Researcher: The target is a PadR family transcriptional regulator, with this sequence: MGMGTEKRRGGLRYWILNLLYEKNLNGAKIMDEMEKQTMGWWRPSPGSVYPMLESMVEDGLITRLKDGKYDLTAKGKSTLETTGMRFGRTPRTVEGILGEISGFLSLLEDTVDSEIEKNERIRDQLEKLSERMLNLSRKF

The starting binder is an antibody Fv, numbered sequentially along each chain: VH: EVQLVESGGGLVQPGGSLRLSCAASGFTVSDYIMHWVRQAPGKGLEWVGAIDLSRGTINYADSVKGRFTISADTSKNTAYLQMNSLRAEDTAVYYCARDGDGTLHGTAAYWGQGTLVTVSS VL: DIQMTQSPSSLSASVGDRVTITCRASQVIYDFLAWYQQKPGKAPKLLIYAASNLASGVPSRFSGSGSGTDFTLTISSLQPEDFATYYCQQVFRPPLTFGQGTKVEIK

Folding the sequences together gives this model.
Amino acid sequence: MGMGTEKRRGGLRYWILNLLYEKNLNGAKIMDEMEKQTMGWWRPSPGSVYPMLESMVEDGLITRLKDGKYDLTAKGKSTLETTGMRFGRTPRTVEGILGEISGFLSLLEDTVDSEIEKNERIRDQLEKLSERMLNLSRKF
Amino acid sequence: EVQLVESGGGLVQPGGSLRLSCAASGFTVSDYIMHWVRQAPGKGLEWVGAIDLSRGTINYADSVKGRFTISADTSKNTAYLQMNSLRAEDTAVYYCARDGDGTLHGTAAYWGQGTLVTVSS
Amino acid sequence: DIQMTQSPSSLSASVGDRVTITCRASQVIYDFLAWYQQKPGKAPKLLIYAASNLASGVPSRFSGSGSGTDFTLTISSLQPEDFATYYCQQVFRPPLTFGQGTKVEIK
């Protein structure tokens, strides 16, 4: 039985595989992550996400755990790695690299705002990275 | 049946203001994302911003943030682009566009004819 | 912001040629990519949405492929009406950036 005339579900399926590659999530957290990654631009409805999760379980790509979270199967992980659709590609341009740095800085800022434990070693690392970035900017 | 008609373009001096209108027919503006996209003479397309009335969100490109305001009037089924503090680099044809349903979310599926804004002394 | 880089910036081709245009995103946008065609003096026209789906009324000689960061628009057999400028756009998150465009000219 076909999935209808639309092929867009493959993109959503690979997105779910990428999210679950990083950690186990339930359906609500998958939707939260999609909204976060689009900076609020897009949030899937439960009516699109949950049928896709059920289909992916039936296809053997993911498995539902007892706590309601999902995890990749070996087939799911292989599908993601075989297609080259794993999270992110190594950037090849200066602009691409700067984009990745900006993205990780944004994530770190969100993590700090959620009450990360104070750590002098982390502060020192941040200060050293800041100096490296300043030195790098002087070359342009 | 879907139609978008921009109006309000013209010649304006730097520092001036102009309001563009996008009159919609064949659909209700509050059901879709309405985009503004511009194209400077001889240049590529630049997304300006969008309004999603159903979610209550408005987004802008960095180049216009703080100077341009997108709004809509559901009683007139019309989207607006208020442009303030205009600069020479804002000279462009301005298009309005509507997204589509489902996986066409955020995609400019329907376009108006465009209206020219010229910012010149 | 997500940068969209198209290649090539322009190309010359003959009627009947197979034409391939690439678009690369600076970060993963999954399949949130659209392709547009624009002829001089006209508004852009949607060709492909969600990376690979043909918009209504678009001839089957147009196809889109890719997901993640690398995308391709292919015209299997170029026709006289296909000489135009082509743009990709990411619709994953604002600002919804366009590529710089690829002009397809008659040889």

Where does it sit?

Modeller: It covers the target's helical residues W15 and T38 and the loop from M39 to W42. Heavy-chain I33, H35 and A50 and light-chain P94 and L96 surround target W41, while light-chain Y30, F32 and F92 meet target W15. All structures and binding effects here are computed, with nothing measured by assay.

Researcher: Take heavy-chain T103R with light-chain Q27D/F32T/R93L. T103 and Q27 have no steady contacts, F32 lies against target W15 and W42, and R93 against target T38 and M39.

Modeller: This mutant is predicted to bind more weakly, so the starting design remains the incumbent. It cannot be placed reliably on the target. Losing the ring between two tryptophans may hurt, but the four mutations cannot be separated.

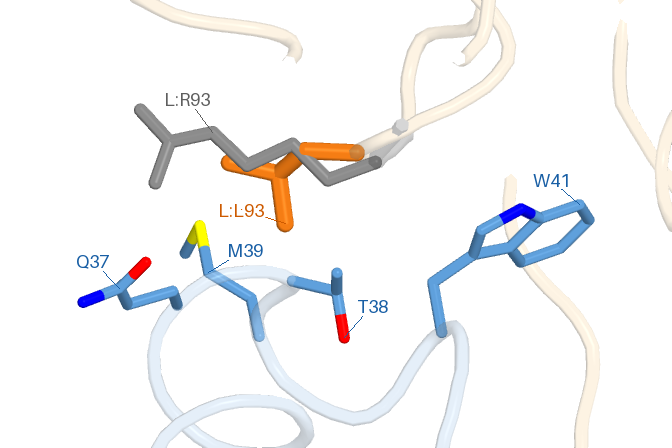
Light-chain R93L near target T38, M39 and W41, with the old side chain gray, the new one orange and target residues blue. The close-ups each come from a single predicted structure, whose polar contacts are dashed; a bond that most other predictions lack is treated as absent in the text.

Researcher: What about light-chain R93Y alone, at that CDR-L3 position beside target T38 and M39?

Modeller: Tighter binding is predicted, and it becomes the incumbent. Tyrosine keeps both contacts and reaches target W41, against which heavy-chain H105 now also rests. A ring probably suits this uncharged patch better than a flexible, charged arginine.

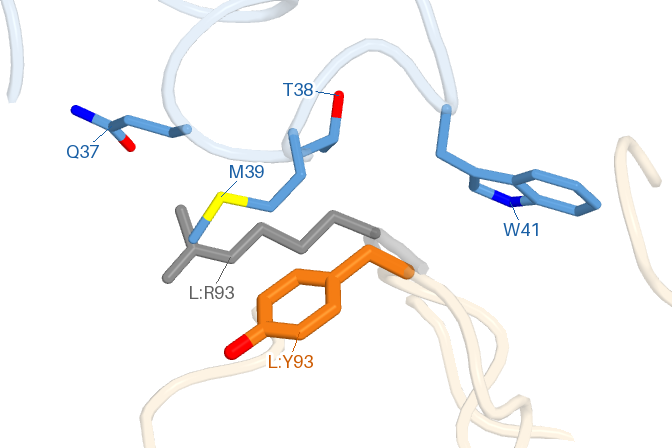
Light-chain R93Y with target Q37, T38, M39 and W41.

Researcher: Next door, light-chain F92 touches target W15 and T38. How does F92M fare?

Modeller: It is predicted to destabilize the complex greatly, and is dropped. Methionine touches the same residues, but the binder moves: heavy-chain H105 loses its packing with target W41, while light-chain T69 gains a hydrogen bond to target R89. A flexible chain may brace this spot poorly.

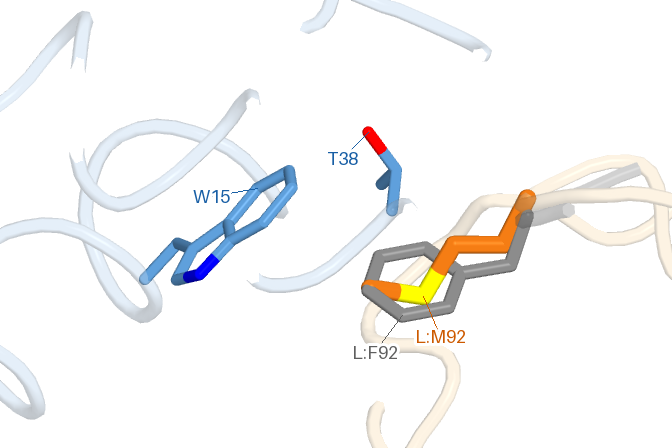
Light-chain F92M with target W15 and T38.

Researcher: Consider heavy-chain R55H with light-chain V28A. R55, in CDR-H2, forms a salt bridge with target E35 and a hydrogen bond to the target's G40 backbone. V28 touches target F87.

Modeller: The pair is predicted to bind more weakly, so the incumbent stands. A28 still touches F87, but H55 holds no steady contact, and in the shifted pose light-chain Y30 leaves target M85. Histidine, shorter and mostly neutral, probably cannot replace the salt bridge, though V28A may contribute.

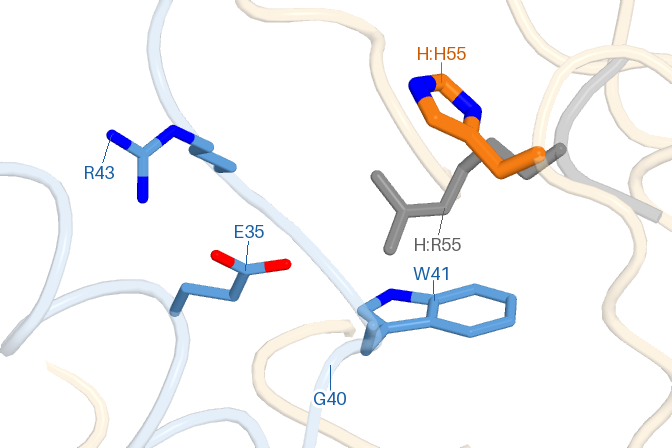
Heavy-chain R55H with target E35, G40, W41 and R43.

Researcher: And light-chain F92W/L96E? F92 meets target W15 and T38, and L96 meets target W41.

Modeller: Much weaker binding is predicted, with no dependable pose, and neither is kept. Glutamate may bury a charge against W41, and tryptophan may crowd position 92. Either could be responsible.

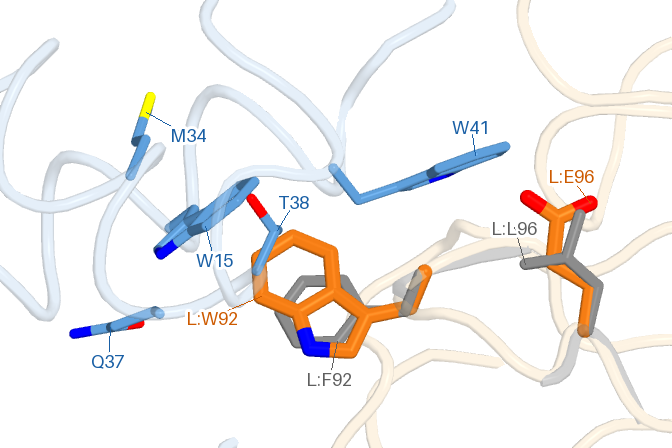
Light-chain F92W/L96E with target W15, M34, Q37, T38 and W41.

Researcher: Light-chain Q27T/N53A changes two residues without steady target contacts. What happens?

Modeller: It is predicted to destabilize the complex and is set aside. Neither new residue engages the target, yet the pose moves and light-chain Y30 loses target M85. Their contacts do not explain why.

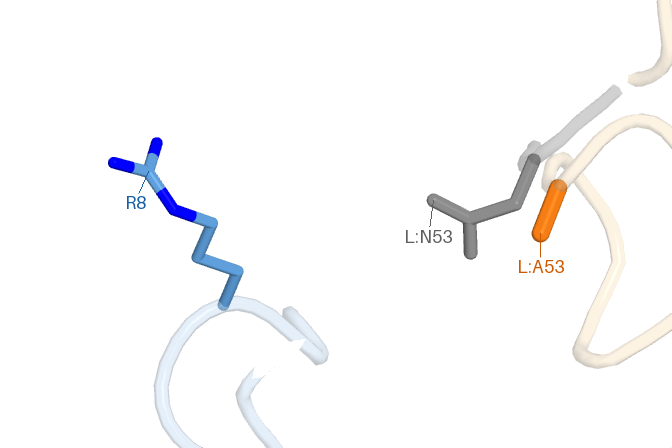
Light-chain N53A near target R8.

Researcher: Now heavy-chain S54K/N59H/L104M with light-chain A55Q. N59, in CDR-H2, grazes target W41, and the others have no steady contact.

Modeller: This mutant is predicted to bind more tightly, and all four mutations enter the incumbent. H59 rests against W41, while the other three remain unengaged. Light-chain F32 gains target R9, and light-chain Y30 loses target M85. Another ring around W41 plausibly helps, but its share is not isolated.

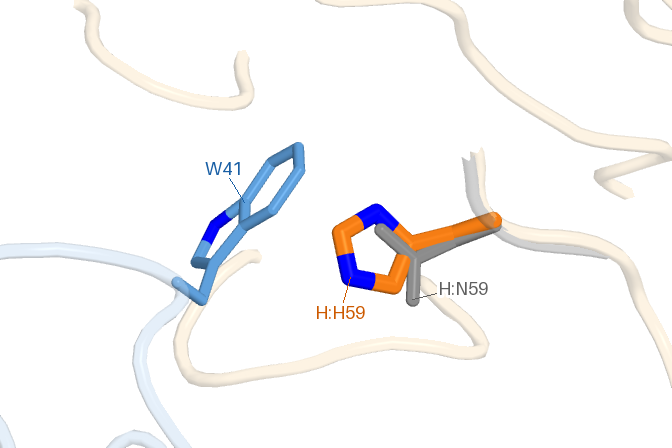
Heavy-chain N59H with target W41.

Researcher: What of light-chain L54F, in CDR-L2, where leucine holds no target contact?

Modeller: Predicted binding is essentially unchanged, and the incumbent stays. Phenylalanine is likewise away from the target, so it presumably has nothing to grip.

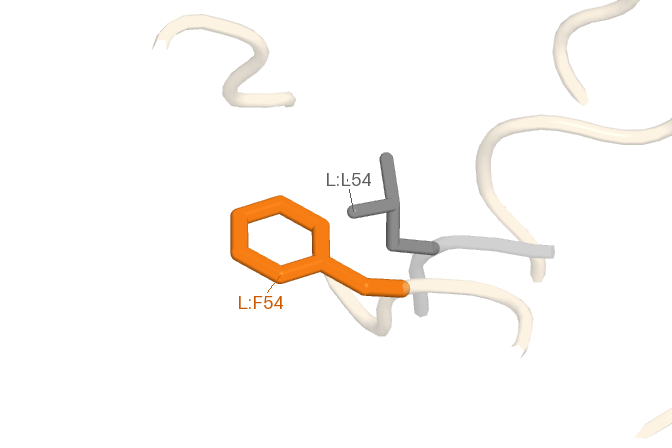
Light-chain L54F, with no target residue close enough to draw.

Researcher: Take light-chain F32W/N53Q/P94R/L96T. F32 touches target R9, W15 and W42, N53 brushes target R8, and P94 and L96 flank target W41.

Modeller: The mutant is predicted to bind far more weakly and is discarded. No trustworthy pose emerges. Charged and polar replacements may spoil the nonpolar lining around W41, although added bulk at 32 could also matter.

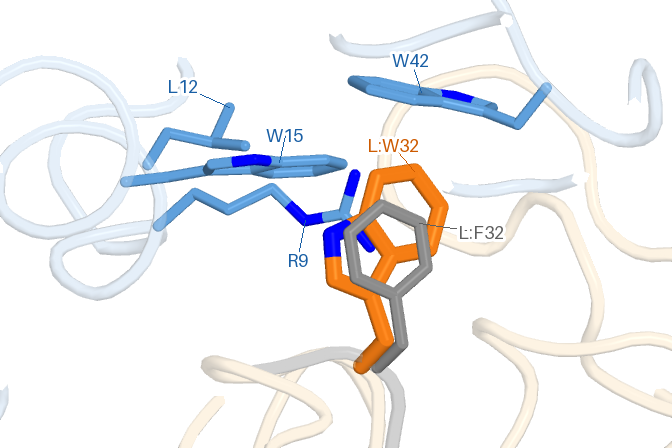
Light-chain F32W with target R9, L12, W15 and W42.

Researcher: In the incumbent, light-chain F92 contacts target W15, Q37 and T38. What does F92G do?

Modeller: A large destabilization is predicted, so phenylalanine stays. Glycine only skims target T38 and W41, and light-chain D31 and F32 lose target R9. Heavy-chain A50 gains W41 and light-chain Y93 gains Q37, apparently too little to offset the missing side chain against W15.

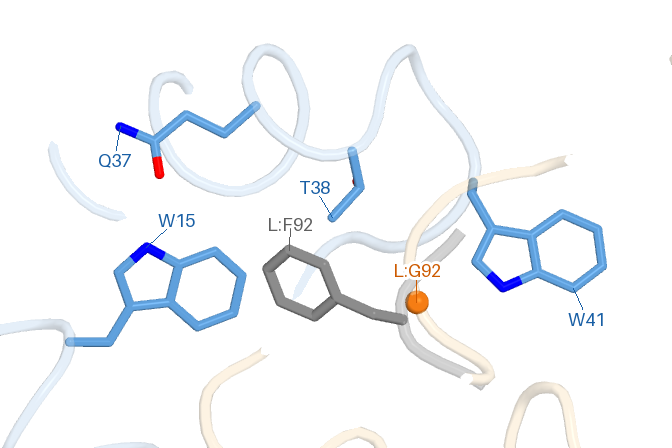
Light-chain F92G with target W15, Q37, T38 and W41.

Researcher: Light-chain D31, in CDR-L1, touches target G11 and forms a salt bridge with target R9. How about D31A?

Modeller: It is predicted to bind more weakly and is not retained. Alanine hardly reaches target G10 and G11. As the binder shifts, light-chain F32 trades R9 for G11 and light-chain Y30 settles against target N18. The loss of aspartate's polar contact is the likely cost.

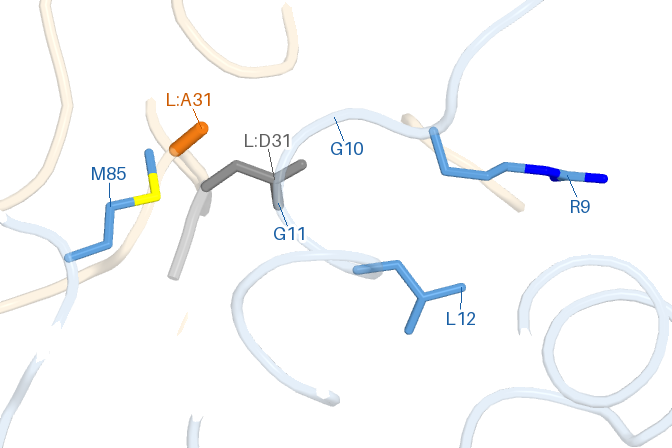
Light-chain D31A with target R9, G10, G11, L12 and M85.

Researcher: Light-chain Y30 lies on target W15 and hydrogen-bonds to target N18. What follows from Y30F?

Modeller: The prediction is about level, leaving the incumbent in place. In a shifted pose, phenylalanine lacks that hydrogen bond but contacts target G11, Y14, W15, N18, M85 and F87. Light-chain V91 loses its backbone bond to target W41, while heavy-chain H59 gains one to the target's M39 backbone. Gains and losses seem to cancel, suggesting the hydroxyl is dispensable.

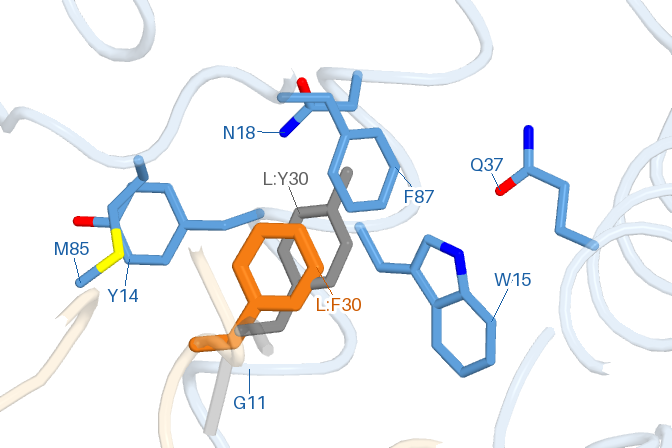
Light-chain Y30F with target G11, Y14, W15, N18, M85 and F87.

Researcher: Consider heavy-chain D101G with light-chain F92I. D101, in CDR-H3, has no steady contact, and F92 touches target W15, Q37 and T38.

Modeller: Together they are predicted to stabilize the complex, and both join the incumbent. I92 touches only W15, and G101 stays unengaged. The pose shifts: heavy-chain A50 gains target W41, heavy-chain H59 bonds to the target's M39 backbone, and light-chain Y30 gains target G11. Light-chain D31 and F32 lose target R9, so that salt bridge is not essential. Branched isoleucine may support W15 more firmly than methionine, or glycine may relax CDR-H3. Neither can claim the gain alone.

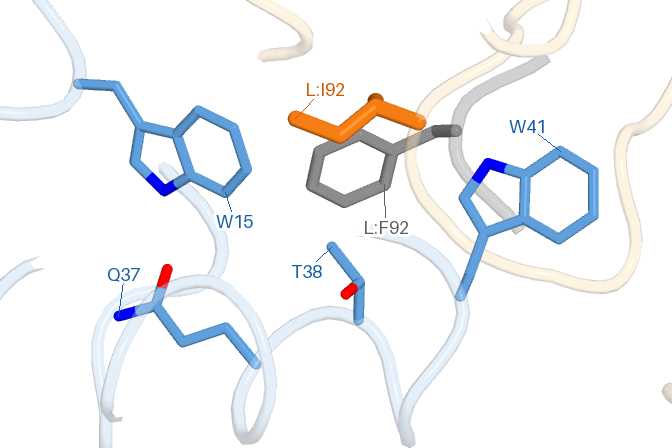
Light-chain F92I with target W15, Q37, T38 and W41.

Researcher: And light-chain V28A/Y30L? V28 now touches target M85, while Y30 covers target G11, Y14, W15 and N18, hydrogen-bonding to N18.

Modeller: Far weaker binding is predicted, and the incumbent holds. A28 loses its contact, and L30 keeps G11 and W15 and gains target F87, but gives up Y14 and N18. With the binder displaced, light-chain D31 and F32 also leave G11. Leucine probably covers this helix less well than a ring, though V28A may share the blame.

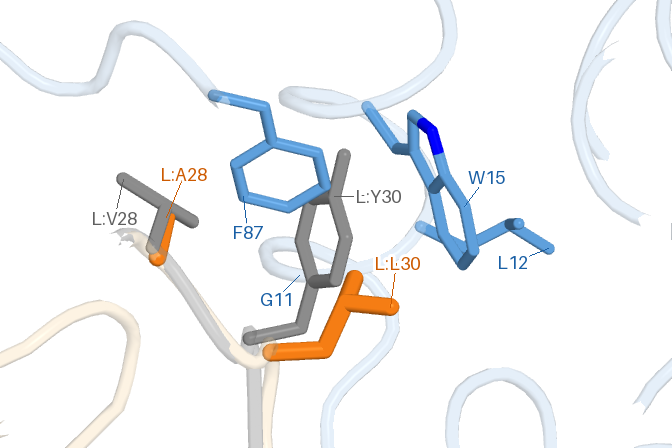
Light-chain V28A/Y30L with target G11, L12, W15 and F87.

Researcher: Which design comes out best overall?

Modeller: The one carrying heavy-chain S54K/N59H/D101G/L104M and light-chain A55Q/F92I/R93Y. It is predicted to bind far more tightly than the start, with a confidently modelled interface.

Its sequence is: VH: EVQLVESGGGLVQPGGSLRLSCAASGFTVSDYIMHWVRQAPGKGLEWVGAIDLKRGTIHYADSVKGRFTISADTSKNTAYLQMNSLRAEDTAVYYCARDGGGTMHGTAAYWGQGTLVTVSS VL: DIQMTQSPSSLSASVGDRVTITCRASQVIYDFLAWYQQKPGKAPKLLIYAASNLQSGVPSRFSGSGSGTDFTLTISSLQPEDFATYYCQQVIYPPLTFGQGTKVEIK

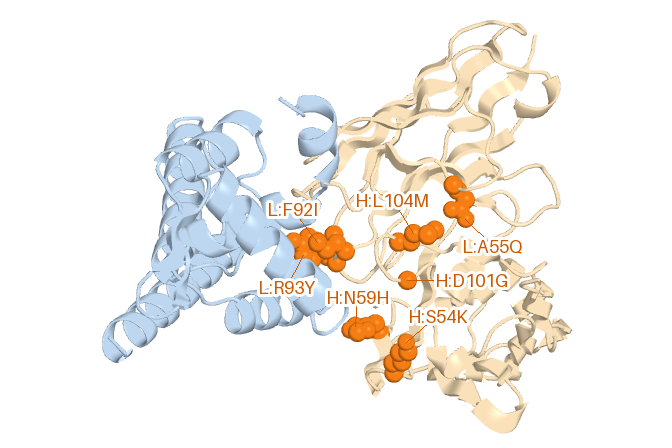
The whole final complex, with the target pale blue, the binder pale orange and side chains that differ from the start as orange spheres.

Researcher: So what does this target want from a binder?

Modeller: The predictions favor enclosing target W41 with nonpolar side chains and histidine rings: heavy-chain I33, H35, A50, H59 and H105, and light-chain P94 and L96. Around target W15, they favor aromatics at light-chain 30 and 32 and a firm hydrophobic residue at 92, either phenylalanine or, alongside heavy-chain D101G, isoleucine. At the edges, they favor light-chain Y93 by target T38, light-chain D31 near target G11, and heavy-chain R55 paired with target E35.

They argue against methionine or glycine at light-chain 92 and alanine at 31. Less certainly, since these mutations come in groups, they disfavor shrinking light-chain 28, removing the rings at 30 or 32, and placing charges at 94 or 96 beside target W41.